Designing a minibinder against a gas vesicle protein

Our target is a gas vesicle protein, with this sequence: MNKRIKPSTKESHMTDQEDNQPSLEDVKLAFDGQSLDWYLQKLVATVNTSNVQFGITLFVEGIIISGQLVSGKQYFEAFAQEFSAAYPGDAEEKEDIRRAFASHASIYDTEDDTQQSSRPPQFIHLIDSRCFSPGGQPLPSNRGVLWRGKVNAVSGFTLGSLSSD

Our starting binder has 91 residues: MSEKDKELLKKIKEIIEKSEGKSAEETAKEIMKLMEEFGTLEELKKVAPVEDHILTLLDIHENHPGVISKEELKENVSKLVANMLEAAKKQ

Predicted starting complex, target first:
């Protein structure tokens, strides 16, 4: 019987407003190219969440940087090991330093792994990375190094790492 | 890791192994359906955007098989899900 449905002000009002507005996603896409690459940020987020790695090549400030994209956790664990091994202290001092830097790895685990919608990452981490420039050998020439940079400083990228050998 | 979790990871690898001719989206949906059947999907969704991350890896393999091979894809998706299962248990 009651088809008189609901000429409710609420329902009509809501329909008119939502149909005529750009979505939040539309606004994000309009600004994407002005601040950072959303797809690169998504790749970094996936790597940070899963601890997988794969080759990537970045264009940053007119320089090509190529290596293995890794999580922040993997980066800080590797950094802690390399920095403490090079520190000119005794074994106890080296271990204190390693532990202090390795603790940054757990910050990435706690904050990113426990949220359904992670905050977008602002930094990108590479291992085994090298810098490529015209007319020269990649630097360093003998093995790659750890590298950390801002996602918003990358002007372009491609998947896959460059080989110097 | 529980026996149920190990069986889930094994079946995820089987879905990826048999994914020839399927799109990344089709394969992702099969994996989501499997996780729902195992009763784990809602738990995983609370700790991460699980479908989005799985689809990202599948897309890389589909468009750039030289960057992530099928064997690497199987291991990486399995590792992703294993890490999320462990994170969900800490809740």

The site on the target runs from a helix bearing Lys42, Leu43, Ala45, Thr46, Thr49 and Ser50, through a loop containing Val52, to the hydrophobic strand residues Phe54 and Leu159. From the binder's fourth helix, Asp52 forms a salt bridge with Lys42, His53 hydrogen-bonds to Thr46 and Thr49, and Thr56 and Leu57 rest against Thr46. Binder Ile60, His64, Val67 and Ile68 cover the hydrophobic patch, while the fifth helix lies along target Thr49, Ser50 and Val52.

Every structure and binding effect we discuss is computed, not measured. Each trial swaps binder residues in the best design so far, which we call the parent sequence.

Trial 1. When we swap Leu57 to Asn in the parent sequence, predicted binding declines. Leucine rests against target Thr46, and with asparagine the complex cannot be placed reliably. A polar amide is probably a poor substitute for that greasy contact, so leucine stays.

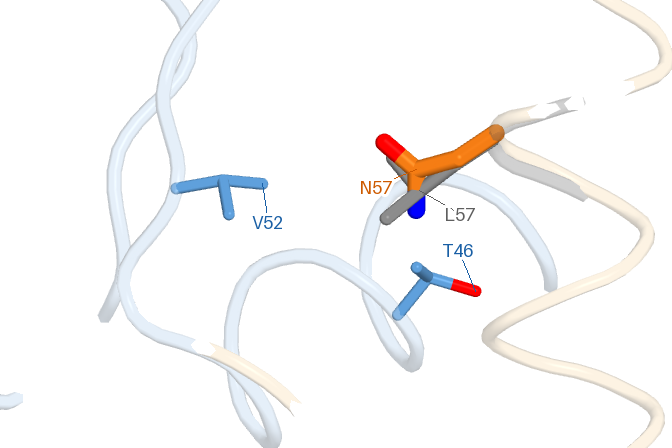
Leu57 to Asn, overlaid on the parent's pose near target Thr46 and Val52, with the old side chain gray, the new one orange and target residues blue. The close-ups each come from a single predicted structure, whose polar contacts are dashed; some don't hold up in repeat predictions, and the text doesn't count them.

Trial 2. With Asp52 to Glu, the modelled interaction is essentially undisturbed. The salt bridge to target Lys42 gives way to a simple contact with the same lysine. Either acid seems acceptable here, and without a gain the parent sequence stands.

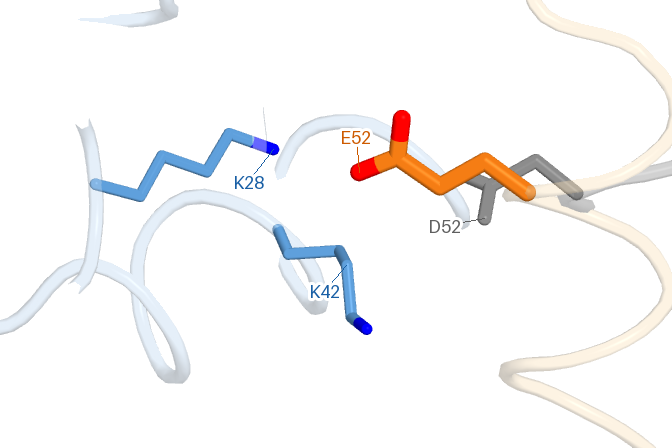
Asp52 to Glu, with target Lys28 and Lys42.

Trial 3. Lys79 to Leu appears detrimental to predicted binding. The lysine only grazes target Ser50 and Asn51, yet the leucine variant has no dependable binding geometry. Such light contacts explain little, though a branched hydrocarbon may suit this polar edge badly. We keep lysine.

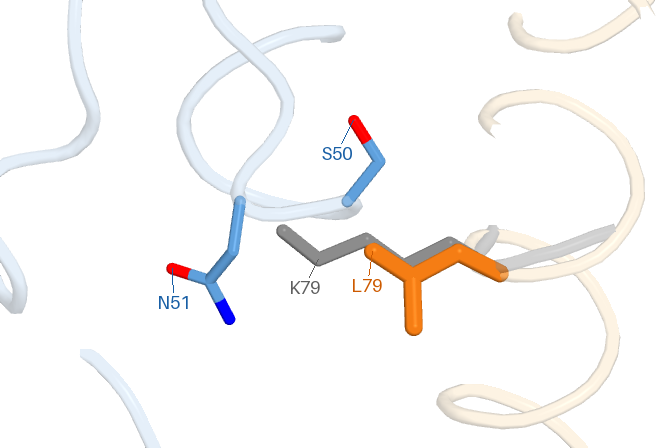
Lys79 to Leu, overlaid on the parent's pose, with target Ser50 and Asn51.

Trial 4. After Ala48 to Gly, Leu57 to Phe and Asn76 to Phe, computed binding deteriorates. In the parent sequence, Ala48 brushes target Thr49 and Gln116, Leu57 meets Thr46, and Asn76 meets Val52. The variant's placement is uncertain, and with three swaps at once we cannot assign blame. We discard the set.

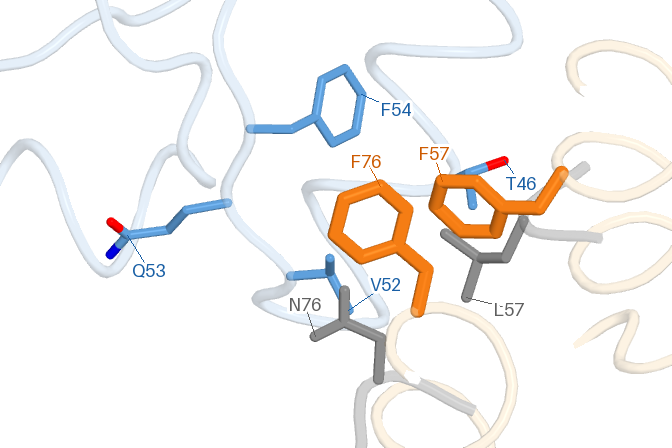
Leu57 to Phe and Asn76 to Phe, with target Thr46, Val52, Gln53 and Phe54.

Trial 5. When Asp52 to Thr is introduced, expected binding declines, and no convincing complex emerges. Threonine is neutral and cannot form the salt bridge with target Lys42. Since glutamate was tolerated, we can infer that a negative charge near that lysine helps. Aspartate stays.

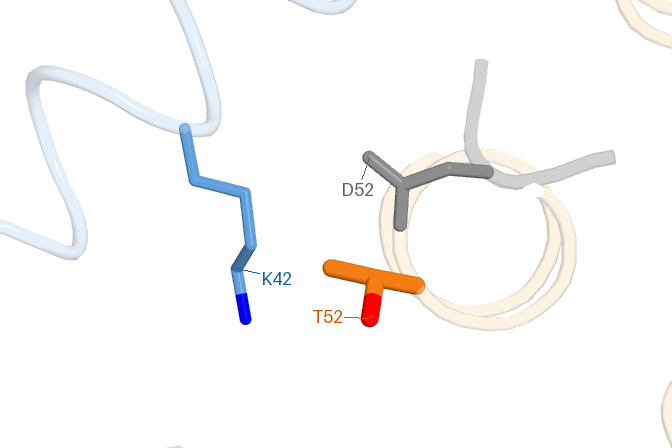
Asp52 to Thr, with target Lys42.

Trial 6. Due to Ala87 to Lys, the predicted interaction is reinforced. Alanine has no lasting contact with the target, and lysine just reaches target Thr49. That hardly explains the gain, although a positive charge may suit the target's nearby acidic stretch around Asp112. This becomes the parent sequence.

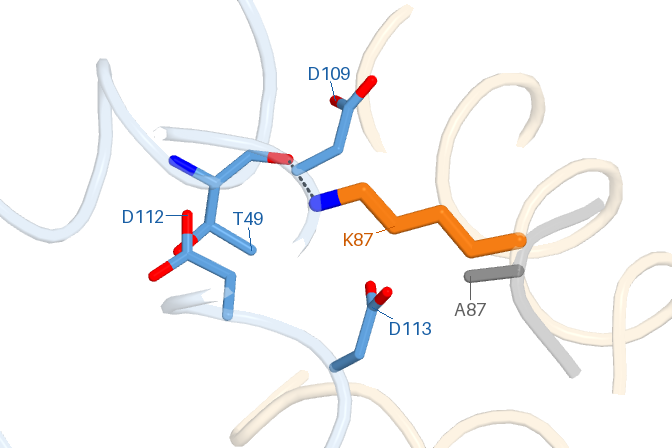
Ala87 to Lys, with target Thr49, Asp109, Asp112 and Asp113.

Trial 7. Pro49 to Glu appears detrimental to modelled binding. This binder proline only skims target Ser117, and the variant's position on the target is unclear. Perhaps proline's rigid ring holds the loop before the fourth helix in shape, but the contacts cannot tell us. Proline remains.

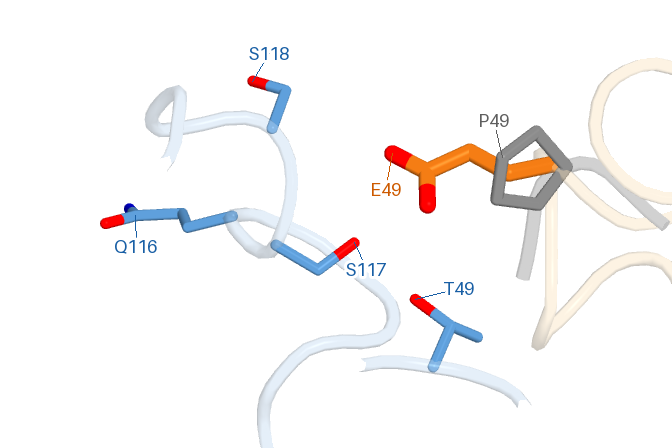
Pro49 to Glu, with target Thr49, Gln116, Ser117 and Ser118.

Trial 8. After Asp52 to Glu, Glu72 to Gln and Asn76 to Phe, predicted binding improves. Glu52 stays against target Lys42, though without the salt bridge, and position 72 has no stable contact either way. Phe76 keeps asparagine's contact with target Val52 and adds Gln53. Nearby, binder Lys79 now lies against target Asn51 and hydrogen-bonds to its backbone, and binder Leu80 gains Thr49, while binder Leu57 loses touch with Val52. The aromatic ring may help seat the fifth helix, but no swap can take the credit alone. All three enter the parent sequence.

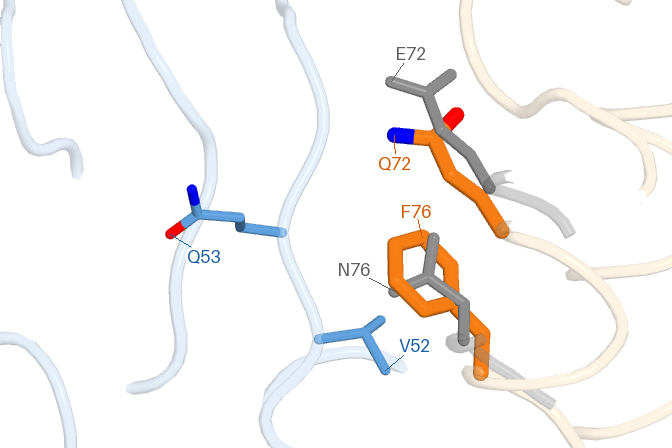
Asn76 to Phe and Glu72 to Gln, with target Val52 and Gln53.

Trial 9. When we swap Met84 to Tyr, computed binding declines sharply. Methionine fits against target Thr49, whereas the tyrosine variant finds no reliable seat. A flexible chain can probably mould itself to this spot in a way that a rigid ring cannot. We keep methionine.

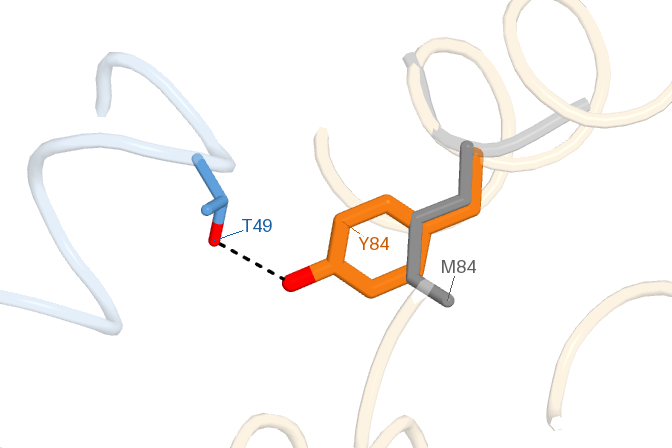
Met84 to Tyr, with target Thr49.

Trial 10. With His53 to Leu, Thr56 to Trp and Lys87 to Asn, the predicted interaction is severely undermined, and the binding geometry becomes uncertain. Leucine cannot make histidine's hydrogen bonds to target Thr46 and Thr49. Tryptophan puts great bulk where threonine met Thr46, and asparagine removes a positive charge that in the parent sequence grazes target Asp112. Any of these could matter, and none is kept.

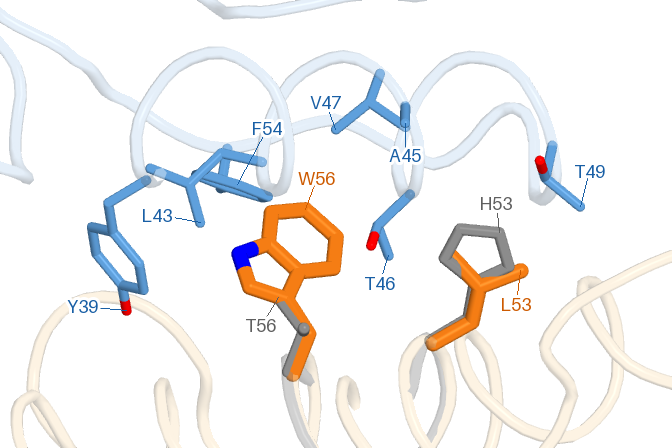
His53 to Leu and Thr56 to Trp, overlaid on the parent's pose, with target residues including Ala45, Thr46 and Thr49.

Trial 11. Leu57 to Phe, now on its own, appears strongly detrimental to expected binding. Leucine's contact with target Thr46 gives way to a complex that cannot be modelled with confidence. Polar asparagine and bulky phenylalanine have both lost here, suggesting that the position needs both leucine's hydrophobicity and its size. Leucine stays.

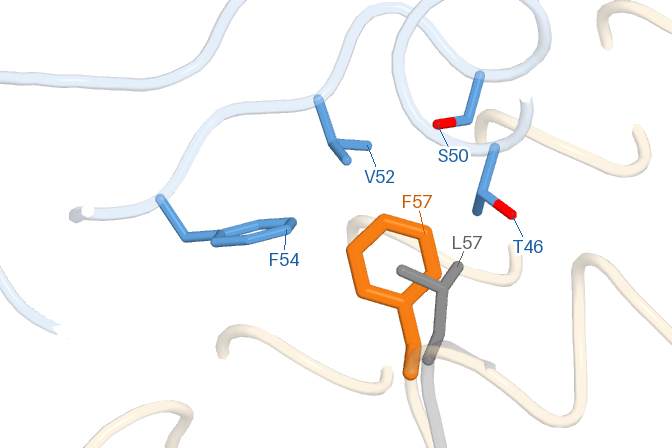
Leu57 to Phe, overlaid on the parent's pose, with target Thr46, Ser50, Val52 and Phe54.

Trial 12. After Lys79 to His, modelled binding deteriorates greatly. Lysine lies along target Asn51 and Val52 and hydrogen-bonds to the Asn51 backbone, while histidine manages only a glancing touch on Ser50. Together with the leucine result, this suggests that the loop favors a long, flexible chain with a charged tip. We retain lysine.

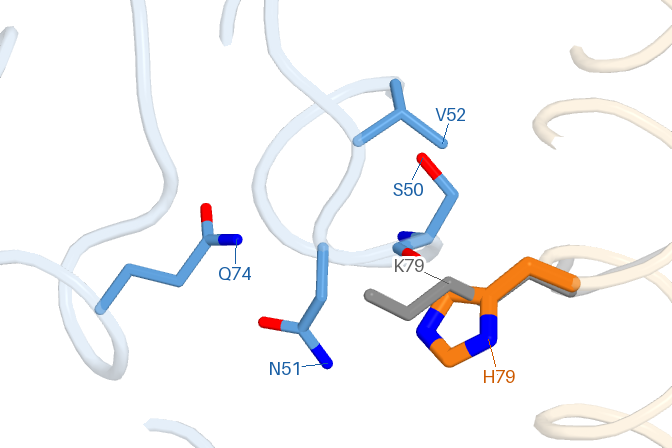
Lys79 to His, with target Ser50, Asn51, Val52 and Gln74.

Trial 13. When Lys46 to Ile, Val47 to Leu and Lys87 to Asp are introduced, predicted binding declines. Binder positions 46 and 47 start without persistent contacts, and only Leu47 picks any up, brushing target Thr114 and Ser117. Where Lys87 grazed target Asp112, Asp87 puts a negative charge near target Asp113. Repulsion is plausible, but this trial does not isolate it. The parent sequence stands.

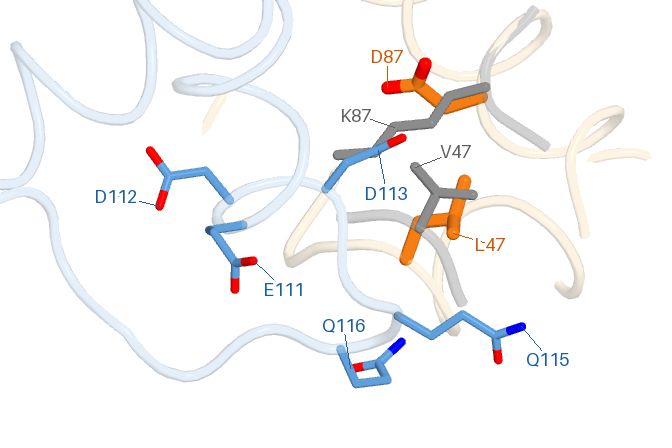
Lys87 to Asp and Val47 to Leu, with target Glu111, Asp112, Asp113, Gln115 and Gln116.

Trial 14. Due to Val47 to Gly, Glu52 to Val and Ile60 to Trp, the computed interaction is badly undermined, leaving no trustworthy arrangement. Val47 has no regular target contact, but glycine could loosen its helix. Valine removes the acid beside target Lys42, and tryptophan may crowd the space Ile60 fills among target Leu43, Phe54 and Leu159. We cannot separate these effects, and we drop all three swaps.

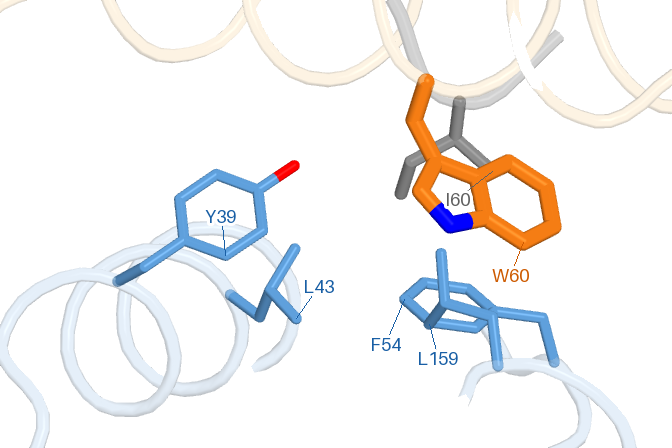
Ile60 to Trp, overlaid on the parent's pose, with target Tyr39, Leu43, Phe54 and Leu159.

Trial 15. Thr56 to Ile appears highly beneficial to predicted binding. Isoleucine keeps threonine's contact with target Thr46 and also reaches Lys42, although binder Ile60 loses contact with target Leu43. Both side chains branch at the beta carbon, but isoleucine has an ethyl group in place of the hydroxyl. That extra hydrocarbon probably suits the nonpolar stem of Lys42 and the methyl of Thr46. This becomes the parent sequence.

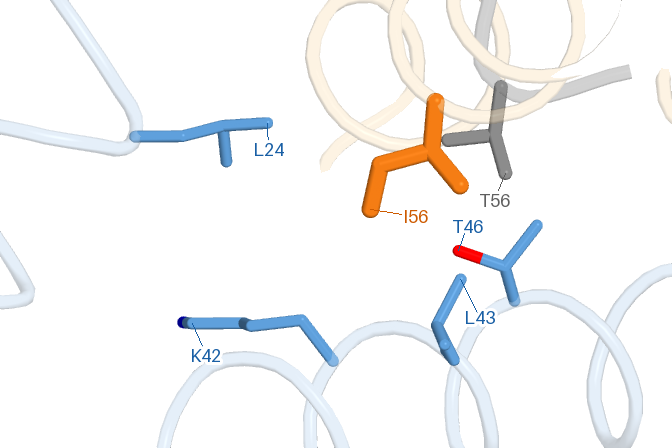
Thr56 to Ile, with target Leu24, Lys42, Leu43 and Thr46.

Trial 16. After Leu80 to Phe, expected binding deteriorates markedly. Phenylalanine touches target Thr49 and Ser50 just as leucine does, but the binder shifts. Its Ile60 regains target Leu43, while its Lys79 loses the backbone hydrogen bond and its contacts with target Asn51 and Val52. The larger ring seems to lever the fifth helix away from that loop, so leucine stays.

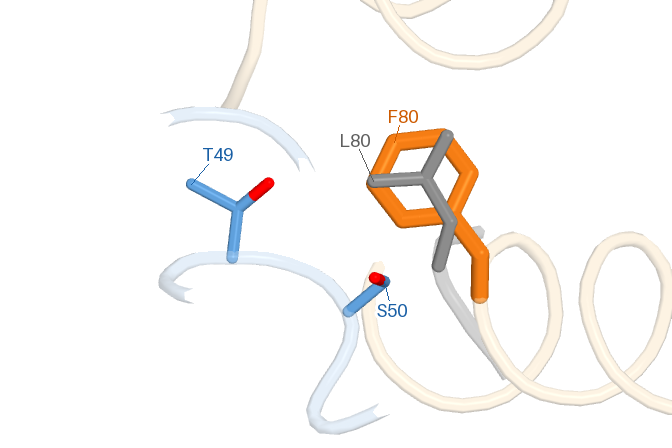
Leu80 to Phe, with target Thr49 and Ser50.

The best design overall is the one from trial 15: MSEKDKELLKKIKEIIEKSEGKSAEETAKEIMKLMEEFGTLEELKKVAPVEEHILILLDIHENHPGVISKEQLKEFVSKLVANMLEKAKKQ

It carries Asp52 to Glu, Thr56 to Ile, Glu72 to Gln, Asn76 to Phe and Ala87 to Lys. It is predicted to bind far better than the starting design, with a confidently modelled interface in which Glu52 does form a salt bridge with target Lys42.

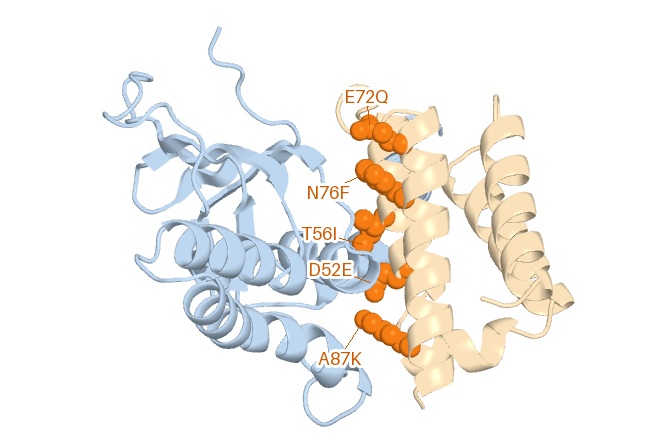
The final complex, with the target pale blue, the binder pale orange and the side chains that differ from the start as orange spheres.

So what does this target want? Along its helix, the predictions favor an acid at binder position 52 facing Lys42, and medium-sized aliphatic side chains, Ile56 and Leu57, over Thr46. Binder His53 supplies hydrogen bonds to target Thr46 and Thr49, while binder Ile60, His64, Val67 and Ile68 cover target Phe54 and Leu159, though none of these is tested alone.

On the binder's fifth helix, the predictions favor Lys79 reaching the target's Asn51 backbone, Leu80 and Met84 against target Thr49, and lysine at 87 near the acidic stretch. Binder Asn83 hydrogen-bonds to the backbone of target Thr49 and Ser50, and Phe76, adopted as part of a group, covers target Val52 and Gln53.

The predictions disfavor aromatic rings at binder positions 57, 80 and 84, a polar amide at 57, losing the acid at 52, and replacing Lys79 or Pro49. At this site, a modest addition of hydrocarbon in the right place generally looks more promising than sheer bulk.